# Swapping side chains on a minibinder for a bacterial four-helix bundle protein

The target is a bacterial four-helix bundle protein.

Target sequence: MKKEENKWDKVEGSASKSSGNLGSGAYTPQYAKKNAPRYSPKRTVRSFRDLEVYQVTIECSVIICAELIPILEKDKFPLVEGMRNCTLSIPLFIAEAHGMRFADFNRAAATLEQAVQGCNKMIVYLEQVQGLSHNADASFTEDMLNRYLRVRGKMLRLEQSWQKFQNTKR

Starting binder: MKFTKEEIEEMIELLAIALVYLYEDYNNSSDDDDDSPEAKEIKADFEAKDAIIDSAVEKLRKLLQ

Folding the sequences together gives this model.
């Protein structure tokens, strides 16, 4: 089953988008497309590795570190190290939180909220990249930003799912 | 009235665990703006199971007083 990626943002950058080539304005870069998960089997979650929020954030962390960070280092983007550490930490927080959701909900929720705040930080970093780096591909950074926005919402829903155990058990 | 207090409490805990899995599975398979027939069927199944389990938990809680 494949969904929801059938509509790329076709930002018609009329405002002096001097290079808005078809490739950069219409498509996700090849590395992002190649790494997209293509599973359509059962959607049952058995481990943290089955969570969409984990799959998306681990993929983003790998792509950002392999493809974006070297460009930002050449551009001397001032927050490269913070951005690298942030993107790498988000899937770690997800895995940790999921593992304790029944045994210690308060710690699980607090840990998952660190992943949520990591997503907030990544959105800010990616907007800063858009403003400070001339060599980073704008459609790539916008795609990563939108992925963090979407999975942040799913993380909040996941926390509410875990709250069901505490509320129902009581 | 054949269930003991301990049996009722265990049933509630097992249903609470089932709700977490039901919500995790649904959240993993759904997007808010998906209007496809497949998404509507998945949502309807989720809502039906959620309602049944919530009702069962409430009935069990009433037995505990």
């Amino acid at each position: 089953m494949k969904k929801e990626e059938n509509k790329w943002d076709k930002v018609e950058g009329s405002a002096s988008k001097s290079s808005g080539n078809l490739g950069s304005g219409a498509y996700t870069p090849q590395y992002a497309k190649k790494n997209a998960p293509r599973y359509s089997p059962k959607r049952t979650v058995r481990s943290f590795r089955d969570l969409e929020v984990y799959q998306v954030t681990i993929e983003c962390s790998v792509i950002i570190c392999a493809e974006l960070i070297p460009i930002l280092e050449k551009d001397k983007f001032p927050l490269v190290e913070g951005m690298r550490n942030c993107t790498l930490s988000i899937p770690l927080f997800i895995a940790e939180a999921h593992g304790m959701r029944f045994a210690d909900f308060n710690r699980a929720a607090a840990t998952l909220e660190q992943a949520v705040q990591g997503c907030n930080k990544m959105i800010v970093y990616l907007e800063q990249v858009q403003g400070l780096s001339h060599n980073a591909d704008a459609s790539f950074t916008e795609d990563m930003l939108n992925r963090y926005l979407r999975v942040r919402g799913k993380m909040l829903r996941l926390e509410q799912s875990w709250q069901k155990f505490q509320n129902t058990k009581r | 009235m054949k269930f003991t207090k301990e049996e009722i409490e265990e049933m509630i805990e097992l249903l609470a665990i089932a709700l977490v899995y039901l919500y995790e599975d649904y959240n993993n398979s759904s997007d808010d703006d998906d209007d496809s027939p497949e998404a509507k069927e998945i949502k309807a199944d989720f809502e039906a199971k959620d309602a049944i389990i919530d009702s069962a938990v409430e009935k069990l809680r009433k037995l505990l007083q």

Every structure and change in binding here is a computed prediction, not a measurement.

## Val20Ile, Asn27Lys and Asp34Gln

On the binder's first helix, Val20 nestles against the target's Phe102, Trp162 and Phe165, while Asn27 hydrogen-bonds to target Lys154 and Arg157. Loop residue Asp34 has no lasting contact.

The predicted interface after these swaps is much less stable, with no reliable docked structure. Isoleucine may crowd the aromatics, or lysine may repel its positive neighbours. The start remains the running best.

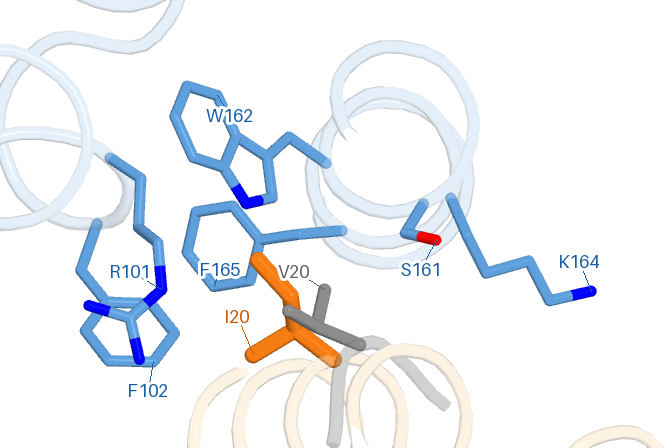
Val20Ile near target Phe102, Trp162 and Phe165, with the old side chain gray, the new one orange and target residues blue. Throughout, dashed lines are the polar contacts of just the one model drawn; the discussion ignores those that don't recur across predictions.

## Ile8Val, Asp54Glu and Gln65Glu

Asp54, on the binder's second helix, grazes the target's Lys164. Ile8 and Gln65 make no regular contact.

Under these swaps, the interface is expected to become neither stronger nor weaker, so they are dropped. The longer Glu54 forms a salt bridge with Lys164, without apparent benefit.

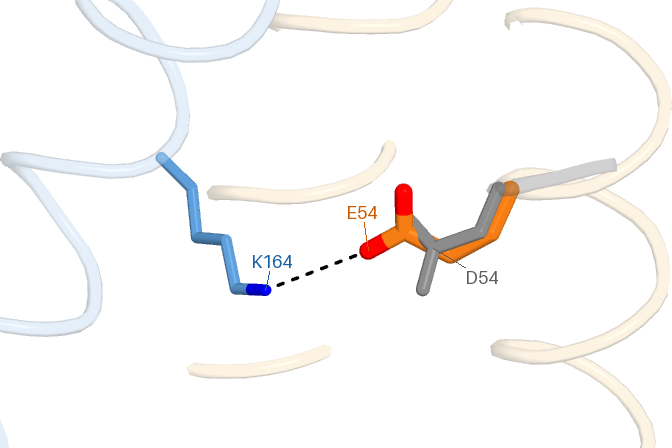
Asp54Glu beside target Lys164, with the old binder overlaid on the new pose.

## Ile12Asp

Ile12, on the first helix, rests against the target's Thr168.

The variant's modelled grip loosens, and the swap is discarded. Asp12 hardly reaches Thr168, the binder shifts, and its Leu19, Val57 and Arg61 lose contacts with that threonine. A short, charged side chain probably cannot support this hydrophobic cluster.

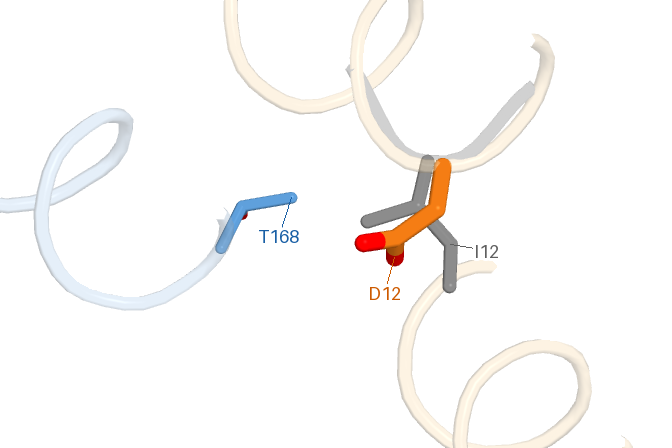
Ile12Asp beside target Thr168, with the old binder overlaid on the new pose.

## Tyr23His, Asp34Tyr and Ile42Trp

The binder's Tyr23 lies against target Ser161 and Lys164, while Asp34 and Ile42 have no steady partners.

I'd call this mutant neutral for predicted binding, and the start stays. His23 keeps both contacts, suggesting that a smaller ring can serve, and Trp42 touches target Arg43 to no evident advantage.

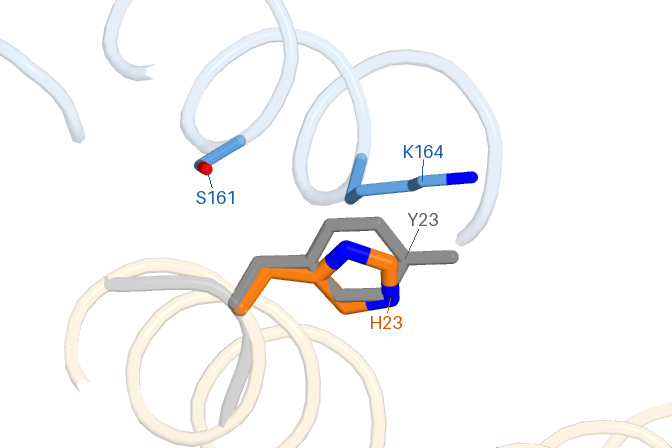
Tyr23His beside target Ser161 and Lys164.

## Leu19Arg

Leu19, midway along the first helix, leans on the target's Thr168.

Computed binding strength seems higher than for the running best, and this mutant takes over. Arg19 lies against both Lys164 and Thr168 and hydrogen-bonds to the threonine. Its long stem likely replaces leucine's packing while its tip adds a polar anchor, outweighing hydrogen bonds lost elsewhere.

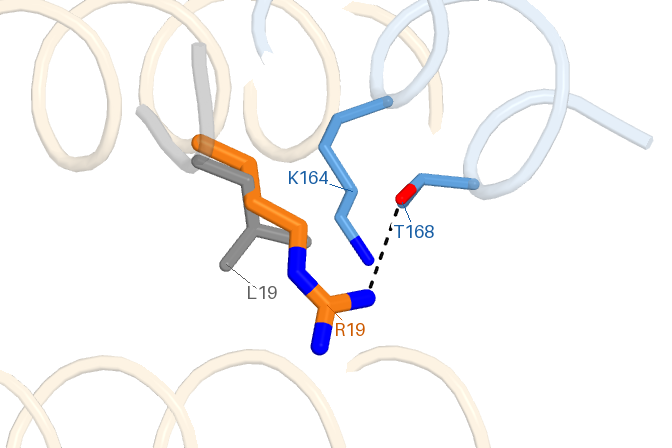
Leu19Arg beside target Lys164 and Thr168.

## Lys2Pro, Glu38Lys and Arg61Lys

Arg61, on the second helix, hydrogen-bonds to the backbone of target Thr168 and Arg170. The binder's Lys2 and Glu38 have no settled contacts.

Following these swaps, the binder is predicted to bind more tightly, and all three carry forward. Lys61 keeps the same bonds, and the binder's Glu13 gains a salt bridge to target Lys169. That may help, but no single swap can be credited.

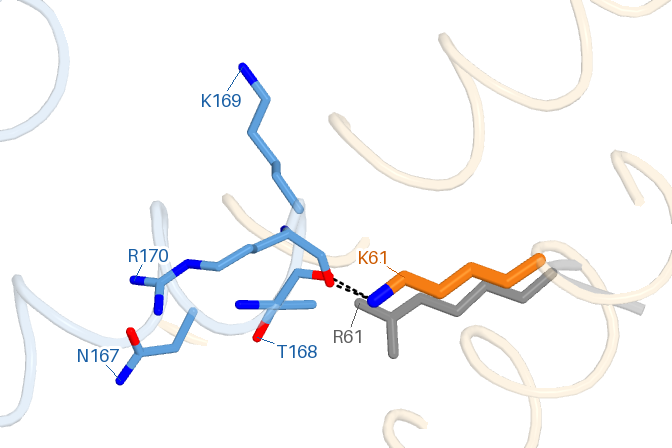
Arg61Lys beside target Thr168 and Arg170.

## Tyr21Glu, Ser29Ala and Ser30Thr

The binder's Tyr21 touches target Phe102, and Ser29 brushes target Lys42 and Arg43. In the loop, Ser30's backbone hydrogen-bonds to target Lys154.

The modelled interface is plausibly more stable, making this the running best. Glu21 forms a salt bridge with target Arg46, Thr30 adds hydrogen bonds to target Arg157, and Ala29 loses contact. Both gains suit a positively charged surface, though their shares are unknown.

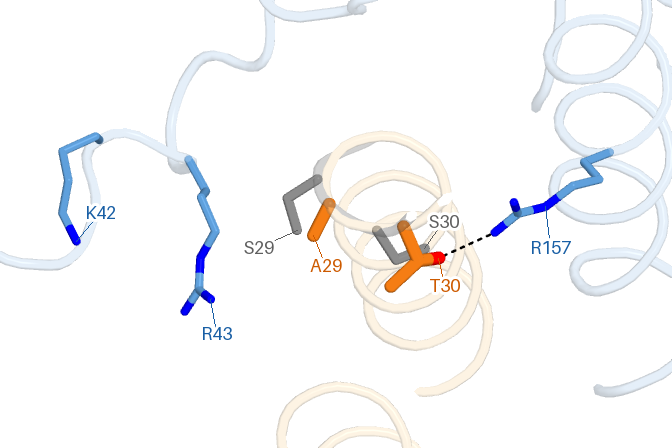
Ser30Thr and Ser29Ala near target Lys42, Arg43 and Arg157.

## Tyr26His

Tyr26, late in the first helix, only skims the target's Arg157.

Under Tyr26His, the predicted interface is about as strong as before, and tyrosine stays. Histidine is just as marginal a neighbour, so this ring probably contributes little.

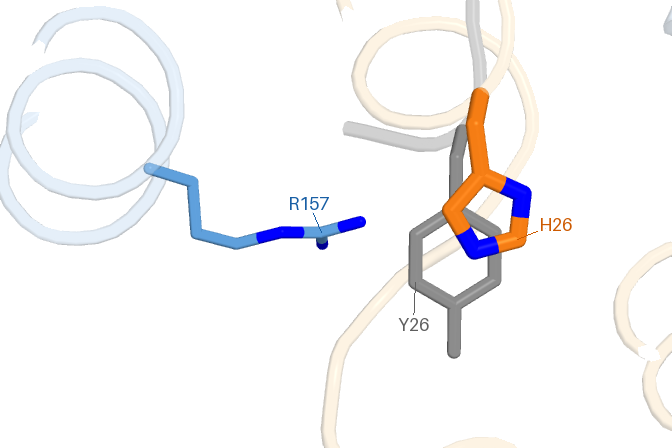
Tyr26His beside target Arg157.

## Glu13Ile, Asp25Phe and Thr30Val

The binder's Glu13 touches target Phe165 and pairs with Lys169, Asp25 pairs with target Arg46, and Thr30 bonds to target Lys154 and Arg157.

This variant's computed grip slackens, so it is set aside. Both salt bridges vanish, and Val30 keeps only a backbone bond to Arg157. Phe25's new packing on target Pro41 and Arg43 apparently cannot repay those polar losses.

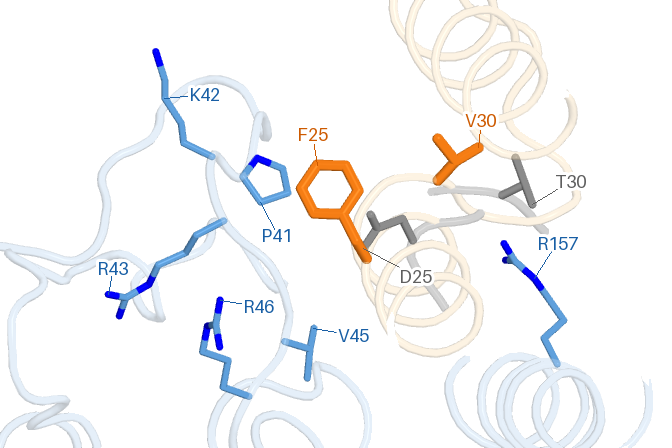
Asp25Phe and Thr30Val near target Pro41, Arg43, Arg46 and Arg157.

## Asn27Gln

The binder's Asn27 hydrogen-bonds to target Lys154 and Arg157 and rests against the arginine.

I'd call Asn27Gln a loser for predicted binding, so asparagine stays. Gln27 finds bonds to target Leu158 and Ser161, but the binder's Thr30 loses its hold on Arg157. The extra carbon seems to upset a closely fitted network.

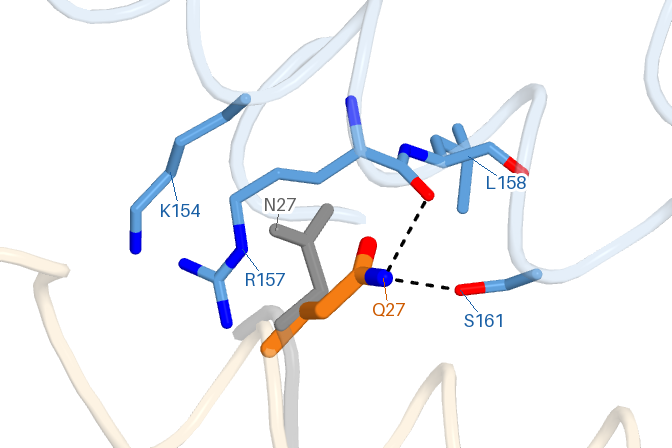
Asn27Gln among target Lys154, Arg157, Leu158 and Ser161.

## Glu13Ala, Arg19Leu and Val20Glu

The binder's Glu13 pairs with target Lys169, Arg19 bonds to target Thr168, and Val20 sits among the target's aromatic rings.

Predicted binding seems far weaker than for the running best, which stands. Glu20 reaches target Arg101 and Trp162, but burying a charge beside Phe102 and Phe165 is probably costly. The Lys169 bridge and Arg19's hydrogen bond also disappear.

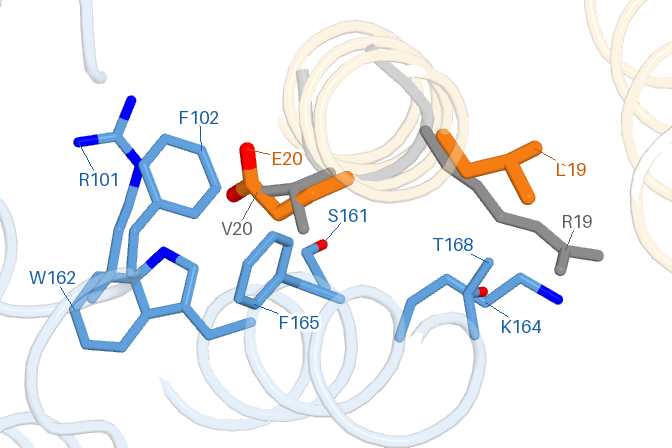
Val20Glu and Arg19Leu near target Arg101, Phe102, Trp162, Phe165 and Thr168.

## Ile17Met, Arg19Asn and Tyr26Glu

The binder's Ile17 presses on target Phe102 and Phe165, Arg19 holds target Thr168, and Tyr26 grazes target Arg157.

Following these swaps, the binder is expected to bind much less tightly, and none is kept. Met17 retains both phenylalanines and Glu26 pairs with Arg157. However, Asn19 loses Thr168 and the binder's Val20 slips off target Trp162 and Lys164, both plausible causes.

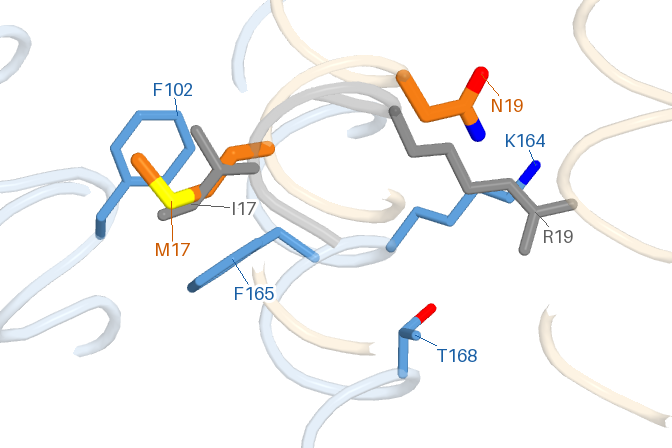
Ile17Met and Arg19Asn near target Phe102, Lys164, Phe165 and Thr168.

## Ile17Leu, Glu24Tyr and Lys61Glu

The binder's Ile17 touches the two phenylalanines, Glu24 pairs with target Arg101 and hydrogen-bonds to Trp162, and Lys61 holds the target's backbone.

The predicted interface is far less stable, with no dependable docking, so the swaps are dropped. Tyrosine cannot form Glu24's salt bridge, and glutamate cannot donate Lys61's hydrogen bonds. Either loss, or leucine's different shape, could be responsible.

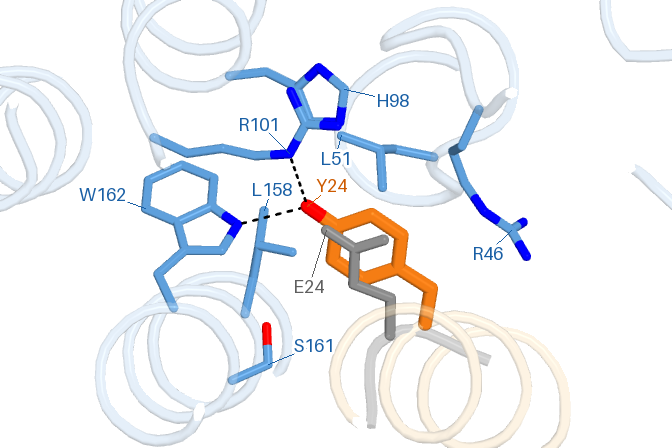
Glu24Tyr near target His98, Arg101 and Trp162.

## Ala16Gly, Asp25Asn and Asp32Pro

The binder's Ala16 tucks against target Phe165, Thr168 and Lys169. Asp25 and Asp32 pair with target Arg46 and Arg157, respectively.

Under these swaps, the modelled interface becomes weaker, and the running best holds. Gly16 keeps only glancing contacts, and Arg19 loses Thr168. Asn25 and Pro32 still touch the target, but their lost salt bridges probably add to the cost.

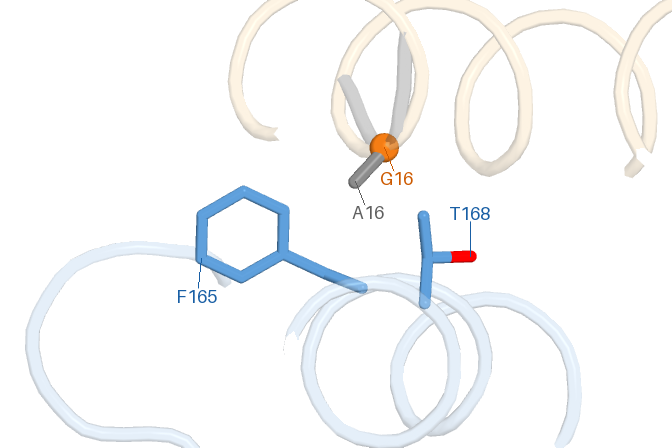
Ala16Gly beside target Phe165 and Thr168, with the old binder overlaid on the new pose.

## Arg19Leu, Glu21Tyr and Gln65Glu

The binder's Arg19 bonds to target Thr168, Glu21 pairs with target Arg46, and Gln65 has no regular partner.

The variant's predicted grip loosens, so it goes no further. Leu19 and Tyr21, both starting residues, pack against the target but lose the hydrogen bond and salt bridge. Packing alone seems a poorer fit here.

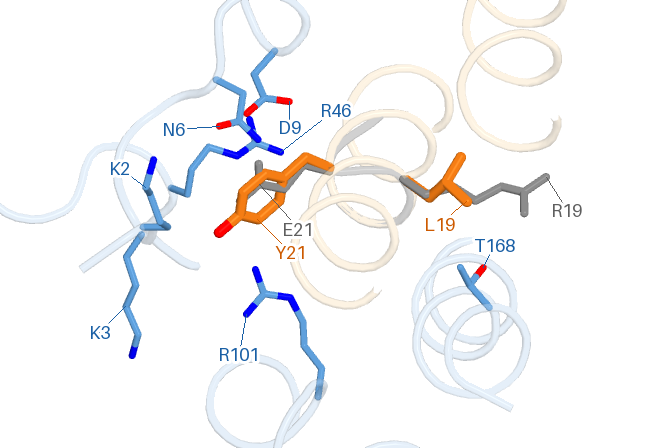
Glu21Tyr and Arg19Leu near target Arg46 and Thr168, with the old binder overlaid on the new pose.

## Tyr23His, Thr30Gln and Lys61Arg

The binder's Tyr23 touches target Ser161 and Lys164, Thr30 bonds to target Lys154 and Arg157, and Lys61 holds the target's backbone.

I'd call this mutant a step down in computed binding, and it is not kept. The binder shifts, though His23 and Arg61 preserve their contacts. Gln30 loses Arg157, making it a reasonable but unproven suspect.

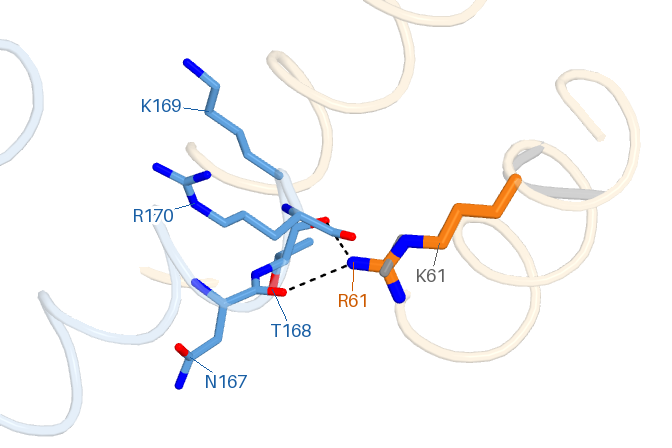
Lys61Arg beside target Thr168 and Arg170, with the old binder overlaid on the new pose.

## Asn28Trp

The binder's Asn28 hydrogen-bonds to the backbone of target Asp50 and Glu52, touches Leu51, and bonds to Lys154 through its own backbone.

Modelled binding strength seems lower than for the running best, so asparagine remains. Trp28 merely leans on Glu52. The bulky ring probably cannot fit where a small amide meets the backbone.

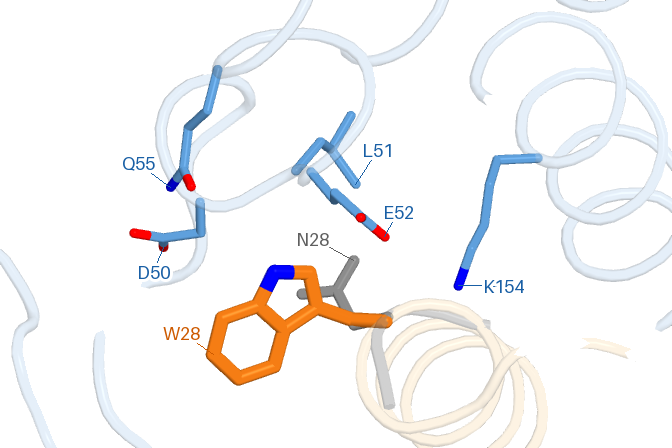
Asn28Trp beside target Asp50, Leu51, Glu52 and Lys154.

## Glu13Trp, Tyr23Asp and Asp31Glu

The binder's Glu13 pairs with target Lys169, Tyr23 touches target Ser161 and Lys164, and Asp31 bridges target Arg150 and Lys154.

Following these swaps, the binder is predicted to hold less tightly, and they are discarded. Asp23 gains a salt bridge with Lys164, but Trp13 loses the one with Lys169. Glu31 keeps its bridges while approaching the target's Glu52, so repulsion may also contribute.

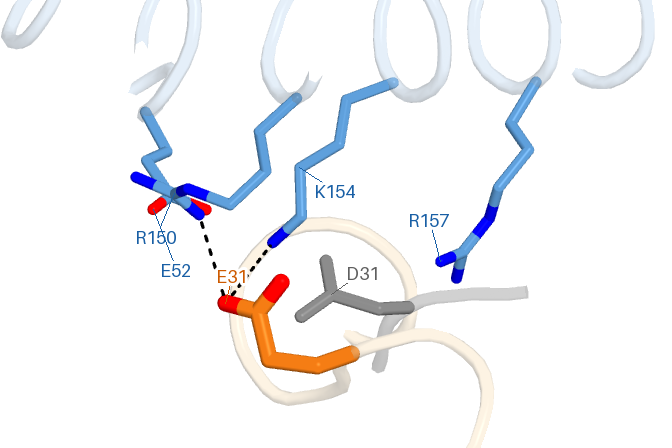
Asp31Glu among target Glu52, Arg150 and Lys154.

## What this target wants

The best design overall carries Lys2Pro, Leu19Arg, Tyr21Glu, Ser29Ala, Ser30Thr, Glu38Lys and Arg61Lys. It is predicted to bind far better than the start, with a confidently modelled interface.

Final binder: MPFTKEEIEEMIELLAIARVELYEDYNNATDDDDDSPKAKEIKADFEAKDAIIDSAVEKLKKLLQ

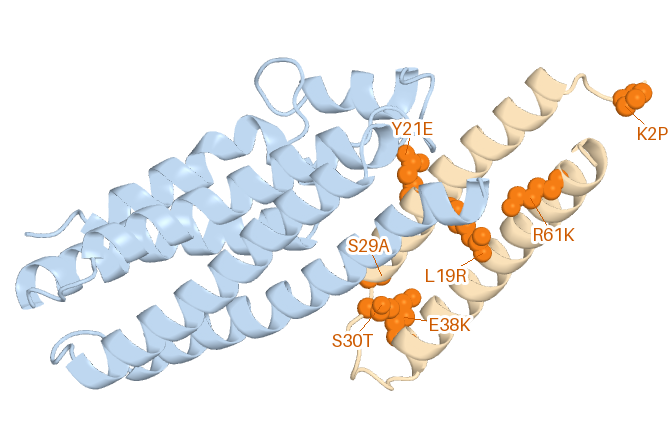
The final complex, with the target pale blue, the binder pale orange and side chains that differ from the start as orange spheres.

The predictions favor compact hydrophobic residues at binder positions 16, 17 and 20, facing the target's Phe102, Trp162 and Phe165. Around target Thr168, they favor hydrophobic side chains at 12 and 57, arginine at 19 and a hydrogen-bond donor such as lysine at 61.

They also favor acids at binder positions 13, 21, 24, 25, 31 and 32, matching the target's lysines and arginines, though these were tested only in combinations. The short polar side chains of the binder's Asn27, Asn28 and Thr30 complete the hydrogen-bond network.

The predictions argue against acid at 12 or 20, extra bulk at 27 or 28, and giving up established salt bridges. An added contact is no guarantee, since several mutants gain one without any predicted improvement.